A glutamate on a target helix lay at the centre of the site, flanked by small and nonpolar residues and by a glutamine. The target was a putative sensory transduction regulator from Alphaproteobacteria, possibly a single domain of it, and the binder was a helical miniprotein of 91 residues.

Target sequence: MKLTSTLAGSSLALALTLSAQAQDLLTGADTDAILTAAKVLGTAELHTQPNGDPLIDATTNGTAYQIYFKNCTAHAACEDLNFYVGFQIQPGLDDINAWNRDKRFSRAYLDERGDAVVEMDLDLVQGVTPNYLSSQLALWEQVVAEFAMYIGYP

Starting binder sequence: MEKMSEKEVRKLAKDLYKFVKKKYKELKKAGADKKKIKVAKYFLKRAKKYLKLGLYHAFVVVLKEAFRLLRDLGADFDEELEAALEELAQQ

Backbone model:
Amino acid sequence: MKLTSTLAGSSLALALTLSAQAQDLLTGADTDAILTAAKVLGTAELHTQPNGDPLIDATTNGTAYQIYFKNCTAHAACEDLNFYVGFQIQPGLDDINAWNRDKRFSRAYLDERGDAVVEMDLDLVQGVTPNYLSSQLALWEQVVAEFAMYIGYP
Amino acid sequence: MEKMSEKEVRKLAKDLYKFVKKKYKELKKAGADKKKIKVAKYFLKRAKKYLKLGLYHAFVVVLKEAFRLLRDLGADFDEELEAALEELAQQ
């Protein structure tokens, strides 16, 4: 065994140690991983917002929704996600207020046409595990299905 | 909180799924509200998919919703089942 080989082996071992520690965290830069997670819910396709930032058009249980990538650097490496769904149903403001008072993890409102909207935000700045990302997609799936039932959407 | 092995987590998840599905079938046979039963069925289908994928945190999210809907429809879930669901959520 050559002494020079030993020094090279030490540098390689350190690099392997560092790489083994980092592999499980996802950020807003991981657009393909986020797209793959959305495909578990239904159809999902990657598009681009008018400002150049990524957008996912998707469905869950036949309901169309969007994932907006937010606070991006050069239209990539985005800091957070905004989940958005709109319905062509016009509940009363008291019903929307009751939803926001009684339900967690979302916000609902009426848009300028009086149509019901519900949103959820997900901060990715510090990175998340794939399992956490999947659980947040499942939470969004639950929010959409429950809100649809709440407002009487078929 | 004590960590379970992956095999123990999967077994607990399967047992919880089967129990909640049994209650769903009982309420459906009893004529529970059709809209809410349809939503509970949807979440049970999603839970089964997450279980198959080994995505246990996502499994817990949707199974909890099915559990809550069925309890609101009159399903009897004892404290032991609720504790087991919460334990799985912490894994």

All structures and binding outcomes described here came from computational prediction, and none was measured.

In the starting model, Tyr42, Arg46 and Tyr50 of the binder's second helix converged on that glutamate, target Glu141. The binder's third helix lay against target Ala138, Leu139, Gln142 and Glu146. Each mutant was made from, and compared with, the working design, meaning the best sequence found up to that point.

## Phe43 to Arg

Binder Phe43, on the second helix, rested against target Gln142 and Ala145. With arginine in its place, predicted affinity sank far below that of the working design. No reliable binding mode emerged, possibly because a flexible, charged side chain was a poor substitute for a ring covering the alanine's methyl group.

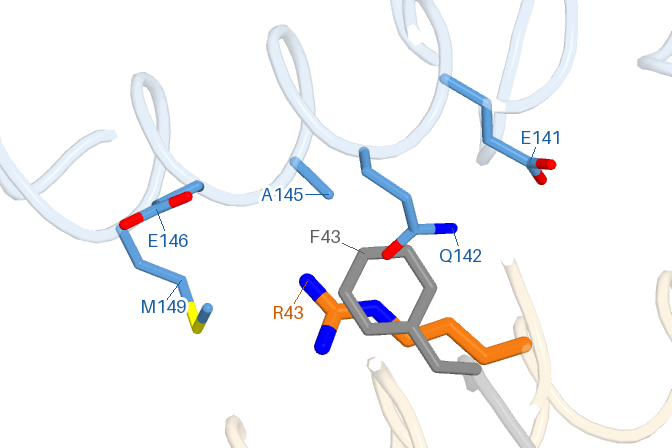
Phe43 to Arg, with the old side chain in gray, the new one in orange, and target Glu141, Gln142, Ala145, Glu146 and Met149 in blue. Here and below, any dashes link polar atoms that lie close in one sampled model; the discussion ignores those that don't recur across predictions.

## Arg46 to Ala

Binder Arg46 lay against target Glu141, formed a salt bridge with it, and hydrogen-bonded to the backbone of target Val40. With alanine here, the binder's modelled hold loosened greatly. The complex became uncertain, presumably because a methyl group could supply neither polar interaction.

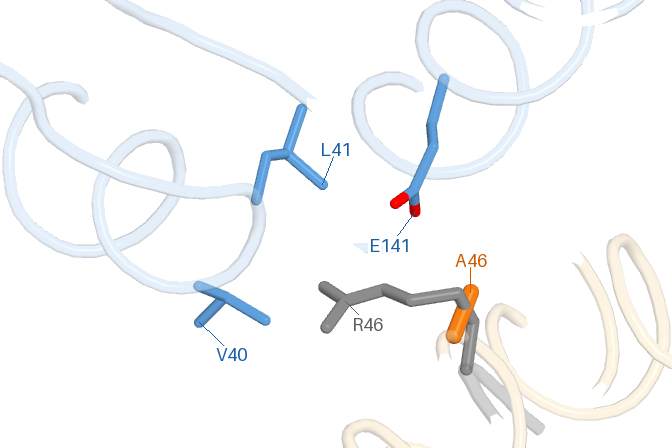
Arg46 to Ala, beside target Val40, Leu41 and Glu141.

## Tyr42 to Ile

Binder Tyr42 hydrogen-bonded to target Thr60 and Glu141 and made contact with Asn61 and Ala145. The isoleucine mutant was expected to bind far less avidly than the working design. It could not be placed with confidence; the shorter side chain, lacking a hydroxyl, probably failed to link the target's Thr60 strand with its Glu141 helix.

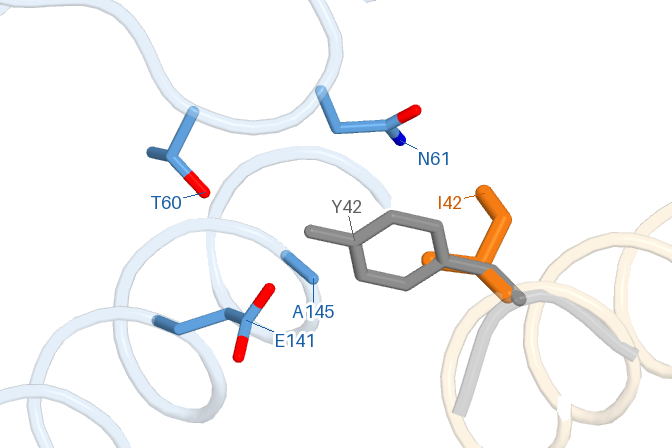
Tyr42 to Ile, overlaid on the earlier pose, with target Thr60, Asn61, Glu141 and Ala145.

## Arg46 to Glu

Binder Arg46, the salt-bridge partner of target Glu141, was changed to glutamate. Computed affinity fell far below that of the working design. No dependable contacts could be read, but the charge reversal would plausibly have turned attraction into repulsion.

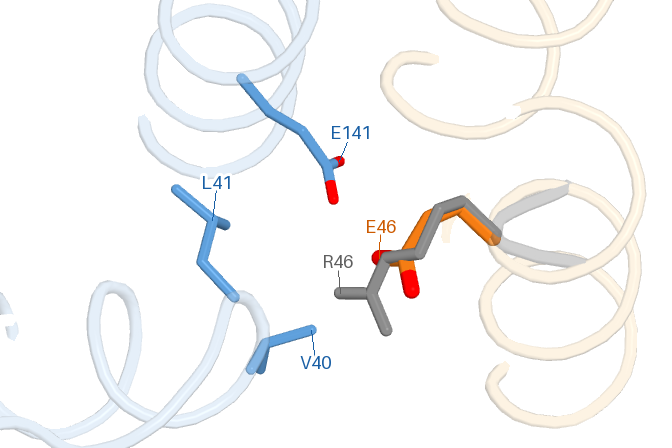
Arg46 to Glu, overlaid on the earlier pose, with target Val40, Leu41 and Glu141.

## Arg46 to Val

Valine replaced the binder arginine that spanned target Glu141 and the Val40 backbone. The predicted grip on the target weakened sharply, and the binder's position was unresolved. Together with the alanine and glutamate mutants, this suggested that arginine's reach and positive, hydrogen-bonding tip mattered more than nonpolar bulk.

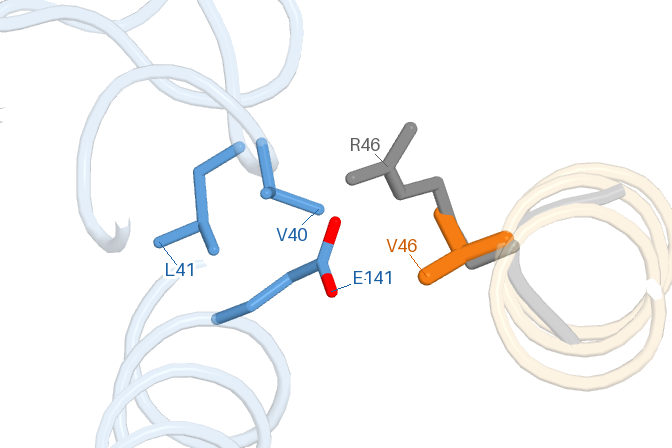
Arg46 to Val, overlaid on the earlier pose, with target Val40, Leu41 and Glu141.

## Tyr50 to Phe

Binder Tyr50 leaned on target Val40 and Ala138 and hydrogen-bonded to Glu141. The phenylalanine mutant was predicted to bind much less avidly than the working design, and it yielded no trustworthy complex. Because only the hydroxyl had been removed, its bond to the target carboxylate was the likeliest loss.

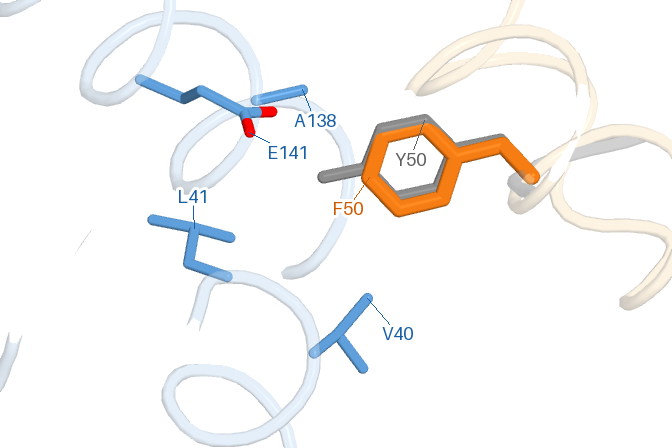
Tyr50 to Phe, overlaid on the earlier pose, with target Val40, Leu41, Ala138 and Glu141.

## Leu69 to His

Binder Leu69, on the third helix, only grazed target Met149. The histidine mutant's modelled affinity dropped far below that of the working design, with no settled placement. So slight an original contact did not explain so large an effect.

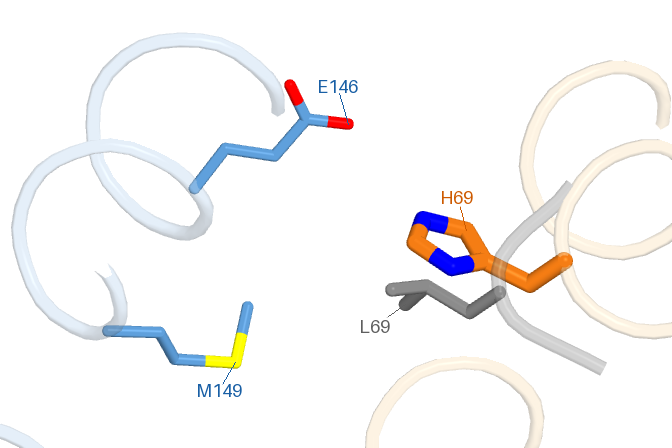
Leu69 to His, near target Glu146 and Met149.

## Phe43 to Leu

Leucine replaced binder Phe43, whose ring covered target Gln142 and Ala145. The computed hold slackened greatly, leaving the interface undefined. Nonpolar character alone was apparently insufficient, and the ring's broad, flat face may have been what fitted this surface.

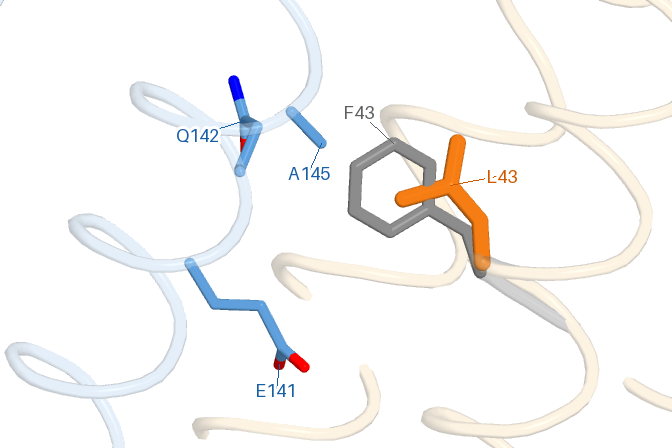
Phe43 to Leu, overlaid on the earlier pose, with target Glu141, Gln142 and Ala145.

## Tyr50 to Val

Binder Tyr50, which touched target Val40 and Ala138 and bonded to Glu141, was shortened to valine. This mutant was expected to bind far more weakly than the working design. Its contacts were uncertain, but valine probably forfeited the ring's packing as well as the hydrogen bond.

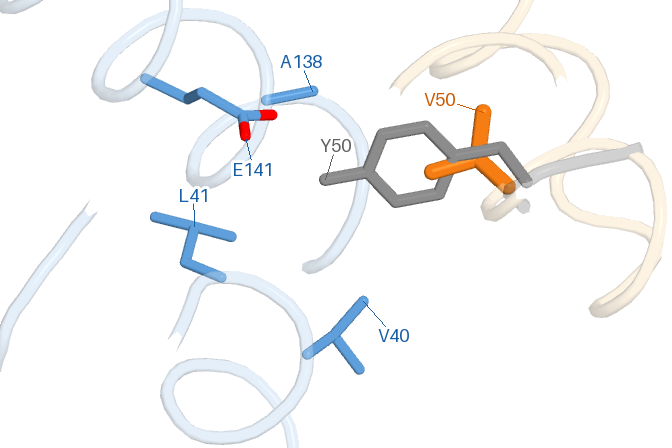
Tyr50 to Val, overlaid on the earlier pose, with target Val40, Leu41, Ala138 and Glu141.

## Glu65 to Asp

Binder Glu65, on the third helix, pressed against target Gln142 and the similarly charged Glu146. With aspartate, predicted affinity sank far below that of the working design, and no convincing arrangement was found. The shorter side chain may have sacrificed packing while retaining the repulsion.

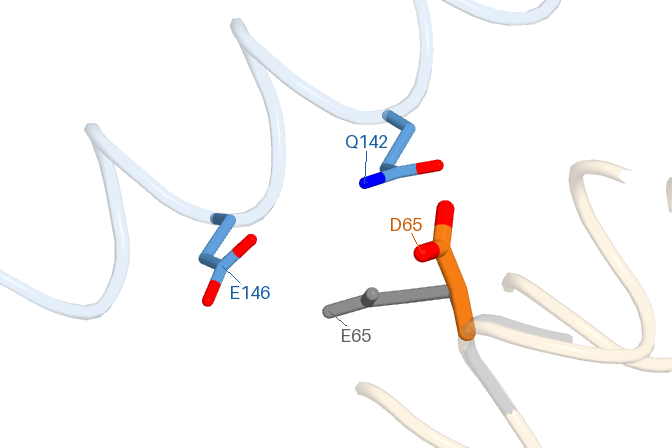
Glu65 to Asp, overlaid on the earlier pose, with target Gln142 and Glu146.

## Phe43 to Tyr

Mutation to tyrosine added a hydroxyl to binder Phe43, where it met target Gln142 and Ala145. The binder's modelled hold became much looser, and its orientation was unreliable. The site may have lacked room for the hydroxyl, or a partner to compensate for withdrawing it from water.

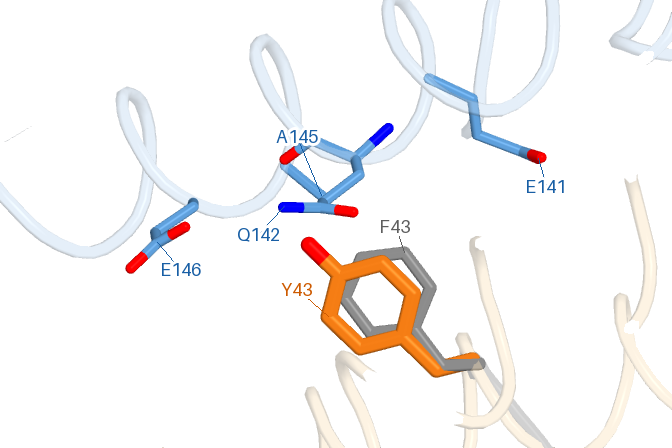
Phe43 to Tyr, overlaid on the earlier pose, with target Glu141, Gln142, Ala145 and Glu146.

## Ala58 to Leu

Binder Ala58, on the third helix, lightly brushed target Ser134, Ser135 and Ala138. The leucine mutant was computed to bind far less avidly than the working design. No firm pose was obtained, perhaps because the larger side chain wedged the facing helices apart.

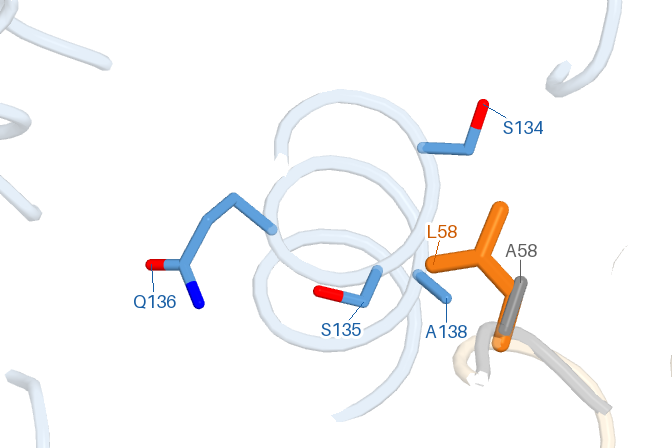
Ala58 to Leu, overlaid on the earlier pose, with target Ser134, Ser135, Gln136 and Ala138.

## Val61 to Phe

Binder Val61, a turn further along, nestled against target Ala138 and Leu139. The phenylalanine mutant's expected affinity lay far below that of the working design, and its interface could not be established. Although the patch was nonpolar, the ring was probably too large for it.

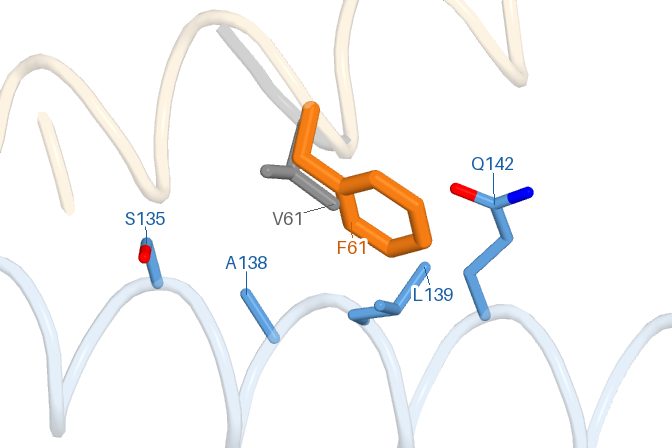
Val61 to Phe, overlaid on the earlier pose, with target Ser135, Ala138, Leu139 and Gln142.

## Glu65 to Val

Binder Glu65, in contact with target Gln142 and the acidic Glu146, was changed to valine. The predicted hold on the target tightened, and this mutant became the working design. Val65 still lay against target Gln142 but no longer against Glu146. Elsewhere, binder Tyr42 gained a hydrogen bond to the backbone of target Asn61, and binder Phe43 came into contact with target Glu141. Relief of charge repulsion was the likely benefit, one that aspartate could not have offered.

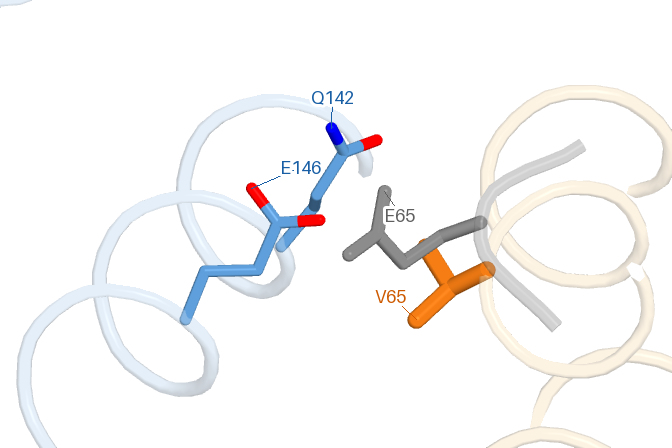
Glu65 to Val, beside target Gln142 and Glu146.

## Val65 to Ser

The binder's new Val65, resting on target Gln142, was replaced by serine. This mutant was expected to bind more avidly than the working design and was carried forward in its place. Ser65 kept the contact with target Gln142 and added a hydrogen bond to it.

Binder Tyr42 gave up its bond to the target Asn61 backbone, recovering its bonds to Thr60 and Glu141 and its contact with Ala145. Binder Phe43 left target Glu141, and the salt bridge between binder Arg68 and target Glu146 was lost. Serine probably suited the position because it remained uncharged while pairing with the glutamine's amide, although the shifts around Tyr42 may also have contributed.

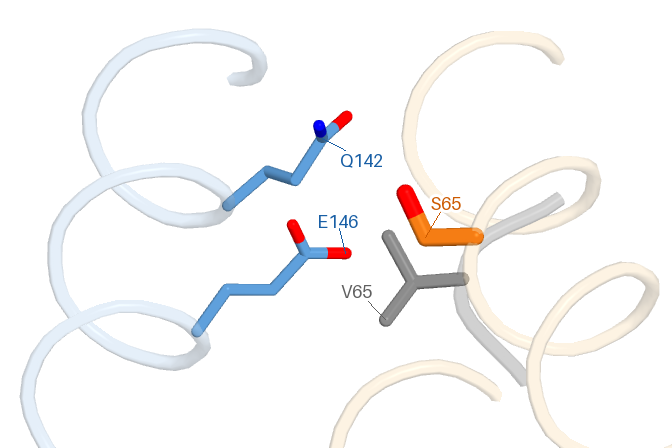
Val65 to Ser, beside target Gln142 and Glu146.

## Arg46 to Ala alongside Ser65

In the working design, binder Arg46 still engaged target Glu141 and the Val40 backbone. On its mutation to alanine, computed affinity fell, and arginine was retained.

This time the contacts could be read. Ala46 and binder Tyr50 touched target Leu41, while binder Leu53 and Ala58 settled against target Val40 and Ser134, respectively. However, target Glu141 lost its hydrogen bond from binder Tyr42 and its packing against Tyr50, and binder Phe43 parted from target Glu146. The added packing apparently could not compensate for the missing salt bridge and hydrogen bonds.

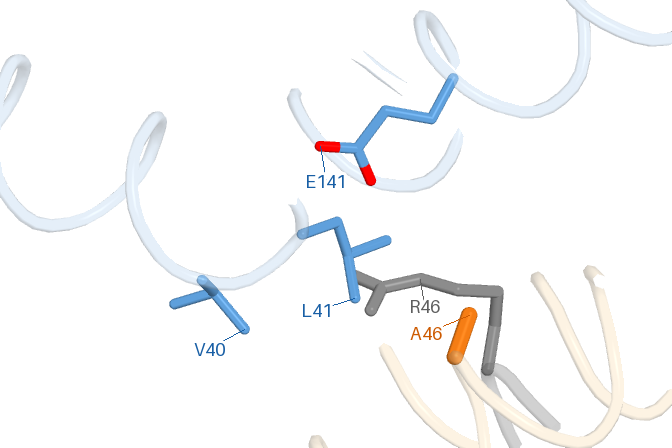
Arg46 to Ala, beside target Val40, Leu41 and Glu141.

## Phe43 to Glu

Binder Phe43 now lay across target Gln142, Ala145 and Glu146. With glutamate there, the modelled hold loosened drastically, and no credible complex remained. Like arginine and leucine, glutamate removed the ring, and it probably also brought a negative charge too close to target Glu141 and Glu146.

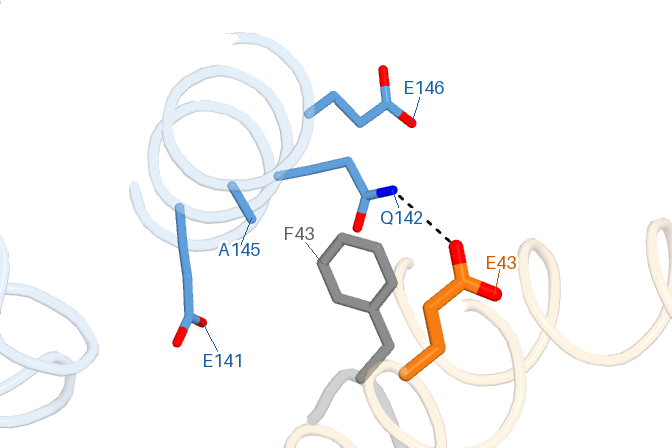
Phe43 to Glu, among target Glu141, Gln142, Ala145 and Glu146.

## Tyr50 to Glu

Binder Tyr50 sat against target Val40, Ala138 and Glu141, donating a hydrogen bond to the last. The glutamate mutant was predicted to bind far less avidly than the working design. Its placement was doubtful, plausibly because a carboxylate would repel the residue that the hydroxyl had bonded and would cover the nonpolar surface poorly.

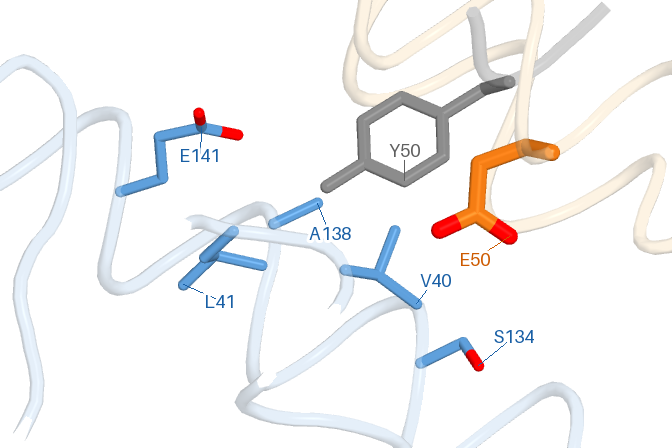
Tyr50 to Glu, near target Val40, Leu41, Ser134, Ala138 and Glu141.

## The resulting design

The best design differed from the start only by Glu65 to Ser, reached by way of valine. It had a confidently modelled interface and was predicted to bind far better than the starting sequence.

Final binder sequence: MEKMSEKEVRKLAKDLYKFVKKKYKELKKAGADKKKIKVAKYFLKRAKKYLKLGLYHAFVVVLKSAFRLLRDLGADFDEELEAALEELAQQ

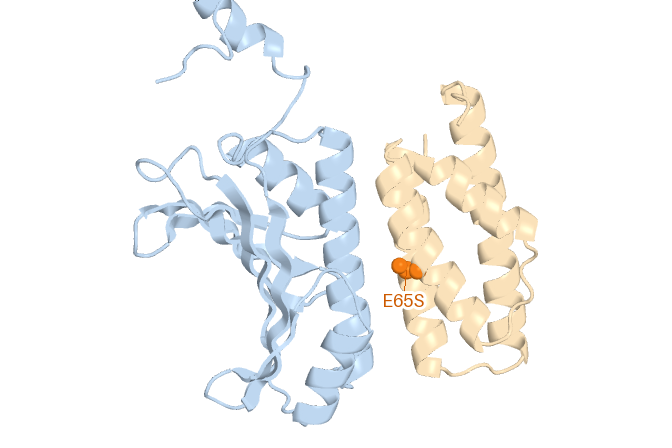
The whole final complex, with the target in pale blue, the binder in pale orange and the mutated Ser65 side chain as orange spheres.

The predictions favored a binder that surrounded target Glu141 with hydrogen-bond donors and positive charge: tyrosines at positions 42 and 50, and arginine at 46. They favored phenylalanine at binder position 43, over target Gln142 and Ala145, where even leucine and tyrosine fared poorly. On the third helix, alanine at 58 and valine at 61 were preferred to the bulkier residues tried, and leucine at 69 to histidine, for unclear reasons.

At binder position 65, the predictions favored a small, neutral side chain able to hydrogen-bond to target Gln142. They disfavored shortening the side chains around target Glu141, crowding target Ala138, and placing acidic residues opposite target Glu141 or Glu146.